# Reading an antibody interface on an RNA-binding protein

The antibody Fv studied here covers a mostly helical surface and an adjoining loop, where charged and polar side chains lie beside hydrophobic ones. This surface belongs to an RNA-binding protein from unclassified Candidatus Omnitrophota, and the sequence may represent just one domain.

Target sequence: MLDGILRNLGGGKVSQAGILGAVWAKAIGEAGAKHAKPMDIREGVLIVHVDSSSWLHKLTMEKMKILAQIKNELGESQVKDIKLRIGER

Starting design: VH: EVQLVESGAEVKKPGSSVKVSCKASGGTFNSGQISWVRQAPGQGLEWMGRIVLILQMARYAQKFQGRVTITADESTSTAYMELSSLRSEDTAVYYCARKIITPSGSARAYWGQGTTVTVSS VL: QSALTQPASVSGSLGQSVTISCTGTSSDVGDLTYVSWYQQHPGKAPNLMIYDTNRASGVSNRFSGSKSGNTASLTISGLQAEDEADYYCSSDTSNDLLVFGGGTKLTVL

Computed backbone of the complex, before any changes:
């Protein structure tokens, strides 16, 4: 269905997790990046694991702003939505 | 305020190359995307490609694959489009453009003034 | 080559409404795409009017965008003389490529 955004970003064996991590950290700040980590992109949805309910709530309230930043960096068709879940890395 | 200023008009011979610059100001240049769009006289808009700045990776329309190179230099806040093996049908106005999606889901777009490239024998 | 089909021209009288269509495949106009509309007056760079279905910043509420199935539409109400221009749709397709429609010349009568 949707090609893996990680493959498209680097054109092969480039550190795709590193690139996504940098874009994510820019969108939510270095402090937030320690508590929320992007895991995968499936059919245009970015799956993010958040380590606490307080950070989940904060990021949920900022979701539209975060999504706009990610679309600006990676392209509008690569990420259409973000799904935040409590989970370990 | 975001502004894009392109290099001046060029007259080229068939078979040569042209490199158009697009200097950005009024914002950060290390994030977002720059697109290149051309318009031949009396014709519509034609997307050539884009560069994703944080990745320094470009994508090209199939029509231009192999002839176009899009790059960006963060230190000078300048993007470049180089088109090689020029033909008379490459005569066009070449625009650089940025689209910025706002937090509300709207957008703003910024366009250079356009660079006229004339290819004649 | 354009994969988005627009009518070559449309016309309307002052004060009336017109709708310009932009039709493509599901990969060009479907759920994972973002269609934009640009207005271009002669000799000038295009202006973004609509991103997806939202007006661009500063654009009059006389302009509205919609998308249904594989067709995006730009509607201009209360036509004014300054609306006479060329209009282009574009799509940031699900294949990570952008395409423009062929353009529509709007004549205000």
């Amino acid at each position: 269905m949707l090609d893996g955004i990680l493959r498209n970003l680097g054109g092969g064996k480039v550190s795709q997790a590193g690139i996504l991590g940098a874009v994510w950290a820019k969108a939510i700040g270095e402090a937030g990046a320690k508590h929320a980590k992007p895991m995968d992109i499936r059919e245009g949805v970015l799956i993010v694991h958040v380590d606490s309910s307080s950070w989940l709530h904060k990021l949920t309230m900022e979701k539209m702003k975060i999504l706009a930043q990610i679309k600006n960096e990676l392209g509008e068709s690569q990420v259409k939505d973000i799904k935040l879940r409590i989970g370990e890395r | 305020e975001v502004q894009l200023v392109e290099s001046g008009a060029e007259v080229k011979k068939p078979g040569s190359s042209v490199k158009v610059s697009c200097k950005a100001s009024g914002g950060t240049f290390n994030s977002g995307q720059i697109s290149w769009v051309r318009q031949a006289p009396g014709q519509g808009l034609e997307w050539m490609g884009r560069i994703v700045l944080i990745l320094q990776m470009a994508r090209y329309a199939q029509k231009f694959q192999g002839r176009v190179t899009i790059t960006a230099d963060e230190s000078t806040s300048t993007a470049y489009m180089e088109l090689s093996s020029l033909r008379s049908e490459d005569t066009a106005v070449y625009y650089c453009a940025r689209k910025i999606i706002t937090p509300s889901g709207s957008a703003r777009a910024y366009w250079g003034q356009g660079t006229t490239v004339t290819v004649s024998s | 080559q354009s994969a988005l089909t627009q009518p070559a021209s449309v016309s309307g009288s002052l004060g009336q409404s017109v709708t310009i269509s932009c039709t493509g495949t599901s990969s060009d106009v479907g759920d994972l795409t973002y269609v934009s509309w640009y207005q271009q007056h002669p000799g000038k760079a295009p202006n973004l009017m609509i991103y997806d279905t939202n007006r661009a910043s500063g654009v009059s509420n006389r302009f509205s965008g919609s998308k249904s199935g594989n067709t995006a539409s730009l509607t201009i109400s209360g036509l004014q003389a300054e609306d006479e221009a060329d209009y282009y749709c574009s799509s940031d397709t699900s294949n990570d490529l952008l395409v423009f429609g062929g353009g529509t010349k709007l004549t205000v009568l």

All structures and changes in binding come from computation, not from measurement. Binder residues are marked VH or VL and numbered sequentially along each chain; unmarked residues are the target's. Each variant is made from, and compared with, the best design so far, called the reference.

## VH Leu55Glu

Problem: What happens when VH Leu55Glu puts a charge into CDR-H2?

Solution: Predicted affinity is about the same. The leucine rests against Leu9 and Ile19, while glutamate keeps only Ile19. Its methylene groups may supply enough of the packing. The starting design remains the reference.

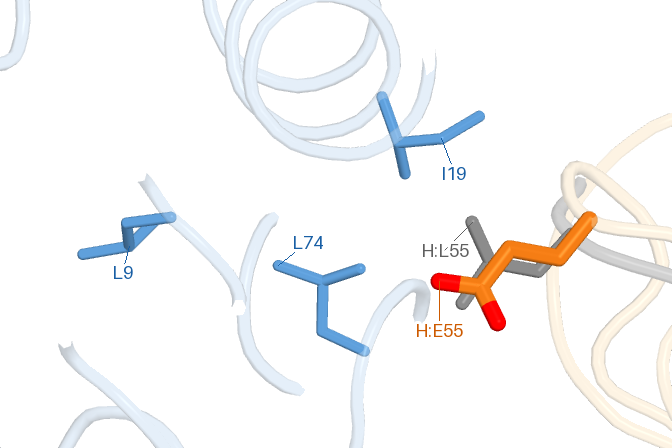
VH Leu55Glu, with the old side chain gray, the new one orange, and target Leu9, Ile19 and Leu74 blue. Each close-up shows one of several predicted models, with close polar atoms joined by dashes; the discussion ignores those that don't recur across predictions.

## VH Gln33Lys

Problem: How does CDR-H1 take the positive charge of VH Gln33Lys?

Solution: The modelled interface holds level, so the mutation is set aside. Glutamine only grazes the stretch from Lys71 to Gly75, and lysine brushes Asn72, Gly75 and Glu76 without forming a salt bridge.

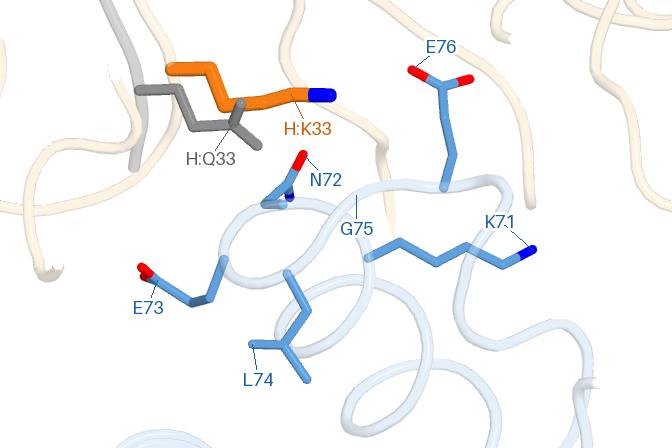
VH Gln33Lys beside the target stretch from Lys71 to Glu76.

## VL Leu32Asp

Problem: What comes of trading a hydrophobic CDR-L1 residue for an acid, in VL Leu32Asp?

Solution: Predicted affinity hardly moves, and the reference stands. Leucine's faint contacts with Glu43, Ser77 and Lys80 give way to a salt bridge with Lys80. The cost of drawing both charges out of water may cancel their attraction.

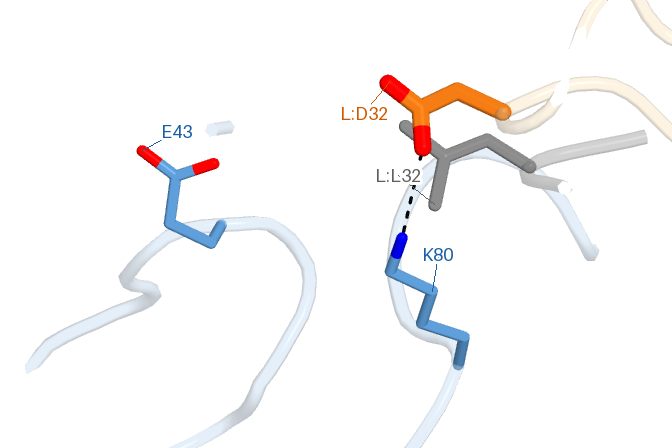
VL Leu32Asp with target Glu43 and Lys80.

## VH Ile54Leu

Problem: Does moving a side-chain branch in CDR-H2, through VH Ile54Leu, matter?

Solution: Predicted affinity is higher, and this variant becomes the reference. Isoleucine only skims Val23 and Glu73, whereas leucine settles against both and against Lys26, although VH Leu55 loses its contact with Ile19. Branching farther from the backbone probably places the bulk where it can meet the valine and the carbon stems of the charged residues.

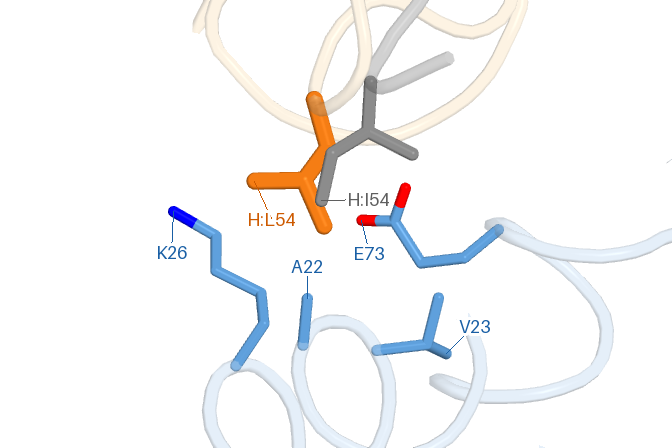
VH Ile54Leu among target Ala22, Val23, Lys26 and Glu73.

## VH Pro103Leu

Problem: How does CDR-H3 respond when VH Pro103Leu replaces a ring with a flexible side chain?

Solution: The modelled interface deteriorates, so proline stays. Either residue lies against Lys65, but nearby VH Ile101 loses its packing with Lys71. Proline's restricted backbone may hold the loop in a shape that suits its neighbours.

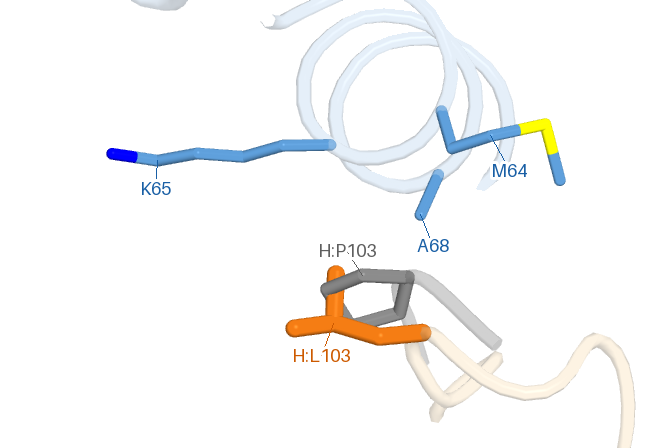
VH Pro103Leu with target Met64, Lys65 and Ala68.

## VH Lys99Arg

Problem: What does VH Lys99Arg, an exchange of basic residues in CDR-H3, do?

Solution: The variant has lower predicted affinity and is dropped. Both side chains form a salt bridge with Glu76, but VH Gln33 loses the hydrogen bond it makes to the Asn72 backbone in the reference. Arginine's bulkier end may disturb the surrounding fit.

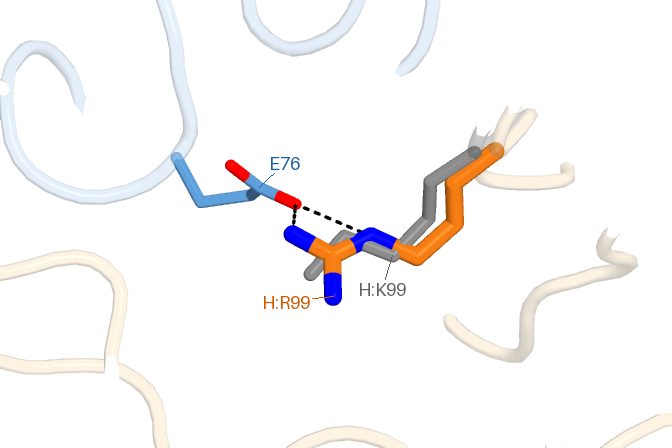
VH Lys99Arg with target Glu76.

## VL Asp31Thr

Problem: What follows when VL Asp31Thr removes a charge from CDR-L1?

Solution: Predicted affinity is essentially unchanged, and aspartate stays. It only just reaches Lys80 in the reference, and threonine makes no lasting contact. VL Asp92 also loses its packing and backbone hydrogen bond with Glu76, so the contacts do not fully explain the even result.

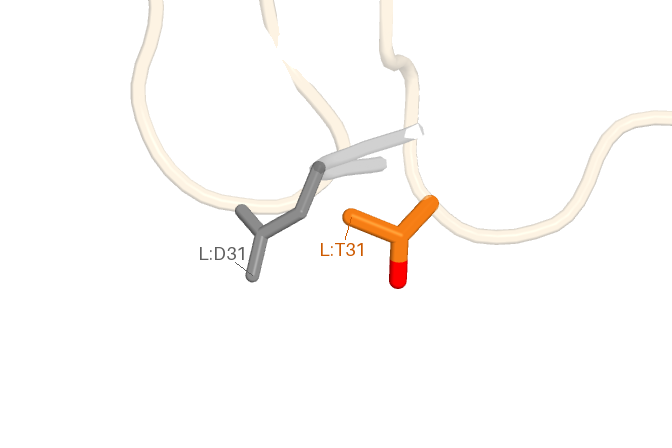
VL Asp31Thr, with the old binder laid onto the new pose and no target residue near enough to draw.

## VH Ile101Tyr

Problem: How does an aromatic ring fare in CDR-H3, with VH Ile101Tyr?

Solution: Predicted affinity is lower, and isoleucine is retained. Tyrosine keeps the packing with Ala68, Lys71 and Glu76 and the backbone hydrogen bond to Asn72, but trades packing against Asn72 for a hydrogen bond to Glu76. VH Lys99 gains packing with Glu76 while VL Tyr51 and VL Asp92 lose theirs, and VH Gln33 loses its bond to Asn72. The ring seems to crowd a site shared by both chains.

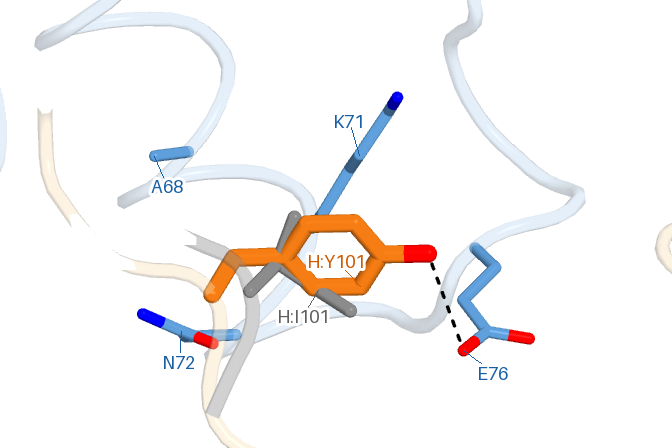
VH Ile101Tyr with target Ala68, Lys71, Asn72 and Glu76.

## VL Asp92Glu

Problem: What is the effect of lengthening a CDR-L3 acid by one methylene, in VL Asp92Glu?

Solution: The modelled interface improves, and the mutation is carried forward. Aspartate already lies against Glu76 and bonds to its backbone. Glutamate keeps those contacts, packs against Gly75, and adds hydrogen bonds to the backbone and side chain of Ser77. VL Thr33 also meets Lys80. The longer reach probably explains the gain, even though the like charge of Glu76 remains close.

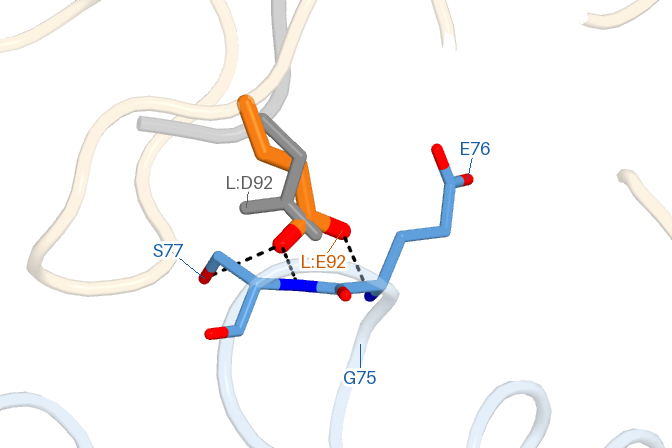
VL Asp92Glu with target Gly75, Glu76 and Ser77.

## VH Asn30Asp

Problem: Does turning a CDR-H1 amide into an acid, with VH Asn30Asp, make a difference?

Solution: There is little change in predicted affinity, so asparagine stays. Its hydrogen bond to Lys26 becomes a salt bridge, while VH Arg59 loses its packing with Asn8. The two effects may offset each other.

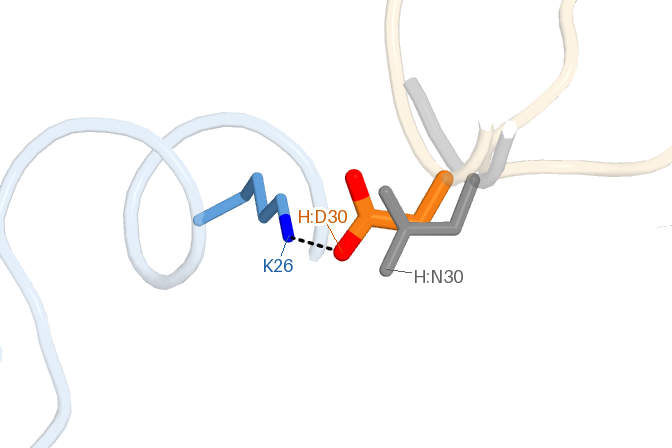
VH Asn30Asp with target Lys26.

## VH Arg50Pro

Problem: What results when VH Arg50Pro introduces proline into CDR-H2?

Solution: The modelled interface is neither better nor worse, and the reference is kept. Neither residue touches the target consistently. Elsewhere, VH Met57 gains contact with Gly10, VH Arg59 with Leu9 and VL Tyr34 with Ser77, perhaps balancing contacts lost at Lys71, Asn72 and Lys80.

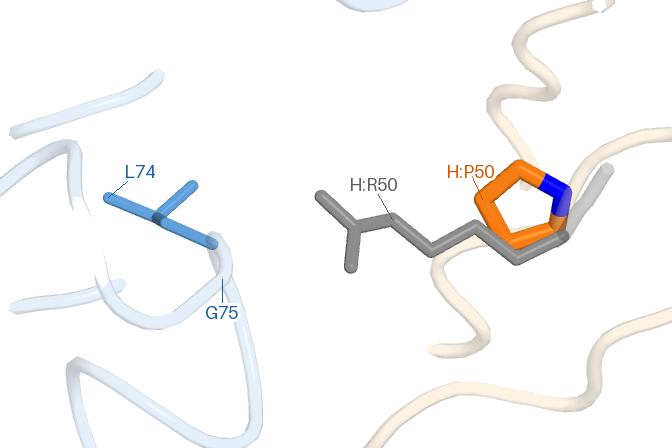
VH Arg50Pro with target Leu74 and Gly75.

## VH Leu55Val

Problem: How does a shorter hydrophobic residue serve in CDR-H2, with VH Leu55Val?

Solution: The modelled interface deteriorates, so leucine stays. In this reference it sits against Ile19, which valine scarcely reaches. VH Leu54 picks up Ala22, while VL Asp96 loses Gly4. Since glutamate is tolerated here in the starting design, length or the absence of branching next to the backbone may count for more than hydrophobicity.

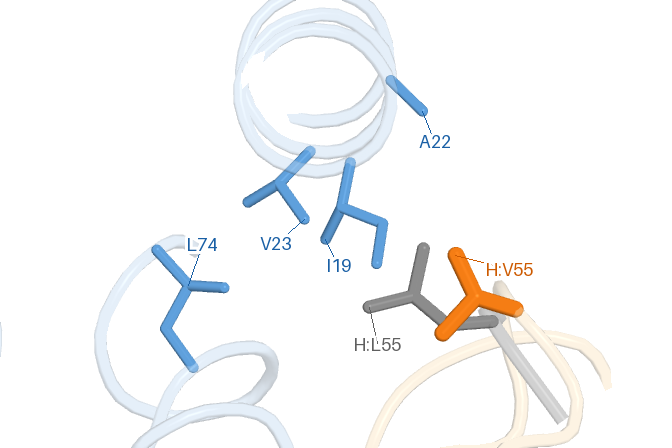
VH Leu55Val with target Ile19, Ala22, Val23 and Leu74.

## VH Val52Arg

Problem: What happens when VH Val52Arg places a long, basic side chain in CDR-H2?

Solution: Higher predicted affinity makes this variant the reference. Valine packs against Glu73, whereas arginine lies against Leu74. VL Ser94 gains a backbone hydrogen bond to Gln78, and VH Gln33 loses its bond to Asn72. No new salt bridge appears, so the benefit may come from arginine's carbon stem meeting a hydrophobic partner, or from a small shift in pose.

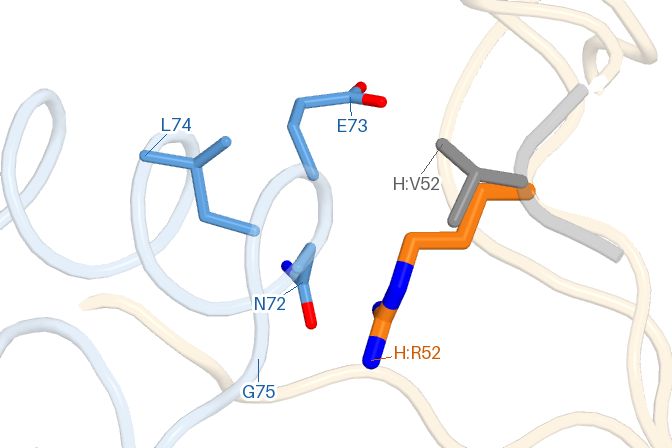
VH Val52Arg with target Asn72, Glu73, Leu74 and Gly75.

## VL Thr93Gln

Problem: What does a longer polar residue do in CDR-L3, with VL Thr93Gln?

Solution: Predicted affinity stays much as it is, and threonine is kept. Both residues bond to Ser77 through their backbone, which probably leaves the side chain little to contribute.

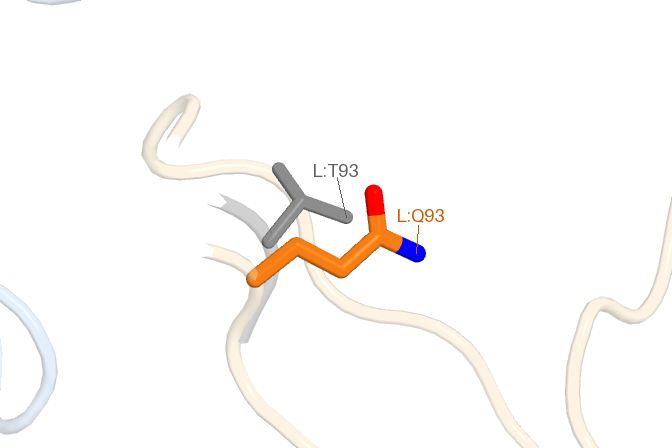
VL Thr93Gln, with no target residue near enough to draw.

## VH Lys99Asp

Problem: How does the design respond to a charge reversal in CDR-H3, VH Lys99Asp?

Solution: Predicted affinity is far lower, and lysine stays. It forms a salt bridge with Glu76, whereas the aspartate variant cannot be placed reliably on the target, leaving its contacts unknown. Losing that pairing and bringing two acids together is the likely cause.

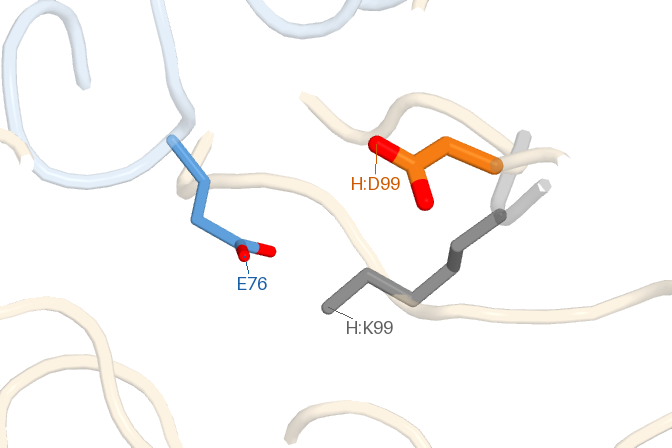
VH Lys99Asp with target Glu76, the variant laid onto the earlier design's pose.

## VL Asn95Gln

Problem: Does extending a CDR-L3 amide, through VL Asn95Gln, matter?

Solution: The modelled interface is comparable, and the mutation is not kept. Asparagine lightly touches Gly4, Arg7 and Asn8, and glutamate only brushes Gly4 and Arg7, which suggests a peripheral position.

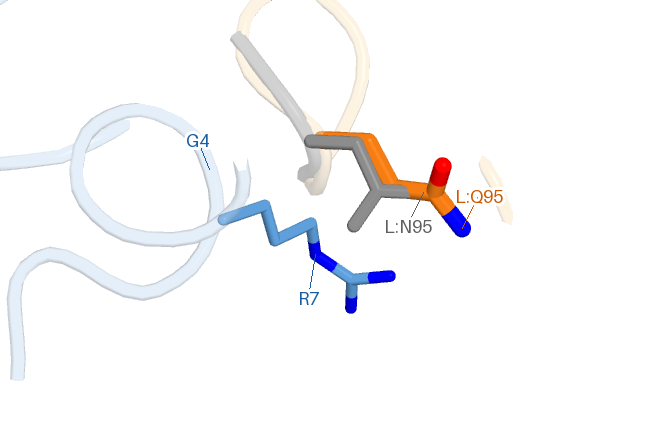
VL Asn95Gln with target Gly4 and Arg7.

## VH Ile54Leu, VL Asp92Glu and VH Val52Arg together

The best design carries these three mutations. Its interface is modelled with confidence, and its predicted affinity is far higher than that of the starting design.

Final design: VH: EVQLVESGAEVKKPGSSVKVSCKASGGTFNSGQISWVRQAPGQGLEWMGRIRLLLQMARYAQKFQGRVTITADESTSTAYMELSSLRSEDTAVYYCARKIITPSGSARAYWGQGTTVTVSS VL: QSALTQPASVSGSLGQSVTISCTGTSSDVGDLTYVSWYQQHPGKAPNLMIYDTNRASGVSNRFSGSKSGNTASLTISGLQAEDEADYYCSSETSNDLLVFGGGTKLTVL

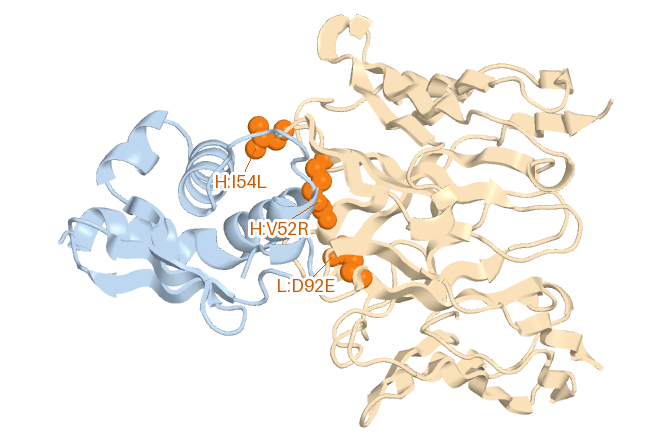
The whole final complex, with the target pale blue, the binder pale orange, and side chains that differ from the start as orange spheres.

## What this target wants from a binder

The predictions favor a binder that surrounds the loop at Glu76. Lysine at VH position 99 supplies the opposite charge, VL Tyr34 and VL Tyr51 add packing and hydrogen bonds, and glutamate at VL position 92 reaches the loop's backbone and Ser77.

Along the helices, they favor closely fitted carbon surfaces: VH Ile101 against Ala68, Lys71 and Asn72, VH Pro103 against Lys65, VH Leu54 against Val23, Lys26 and Glu73, and VH Arg52 against Leu74. VH position 55 appears to need a side chain with leucine's reach.

Above all, they argue against aspartate at VH position 99, and also against VH Arg99, VH Tyr101, VH Leu103 and VH Val55. Extra salt bridges to Lys26 or Lys80 bring no clear predicted gain, so side-chain shape and reach look like better guides here than adding charge pairs.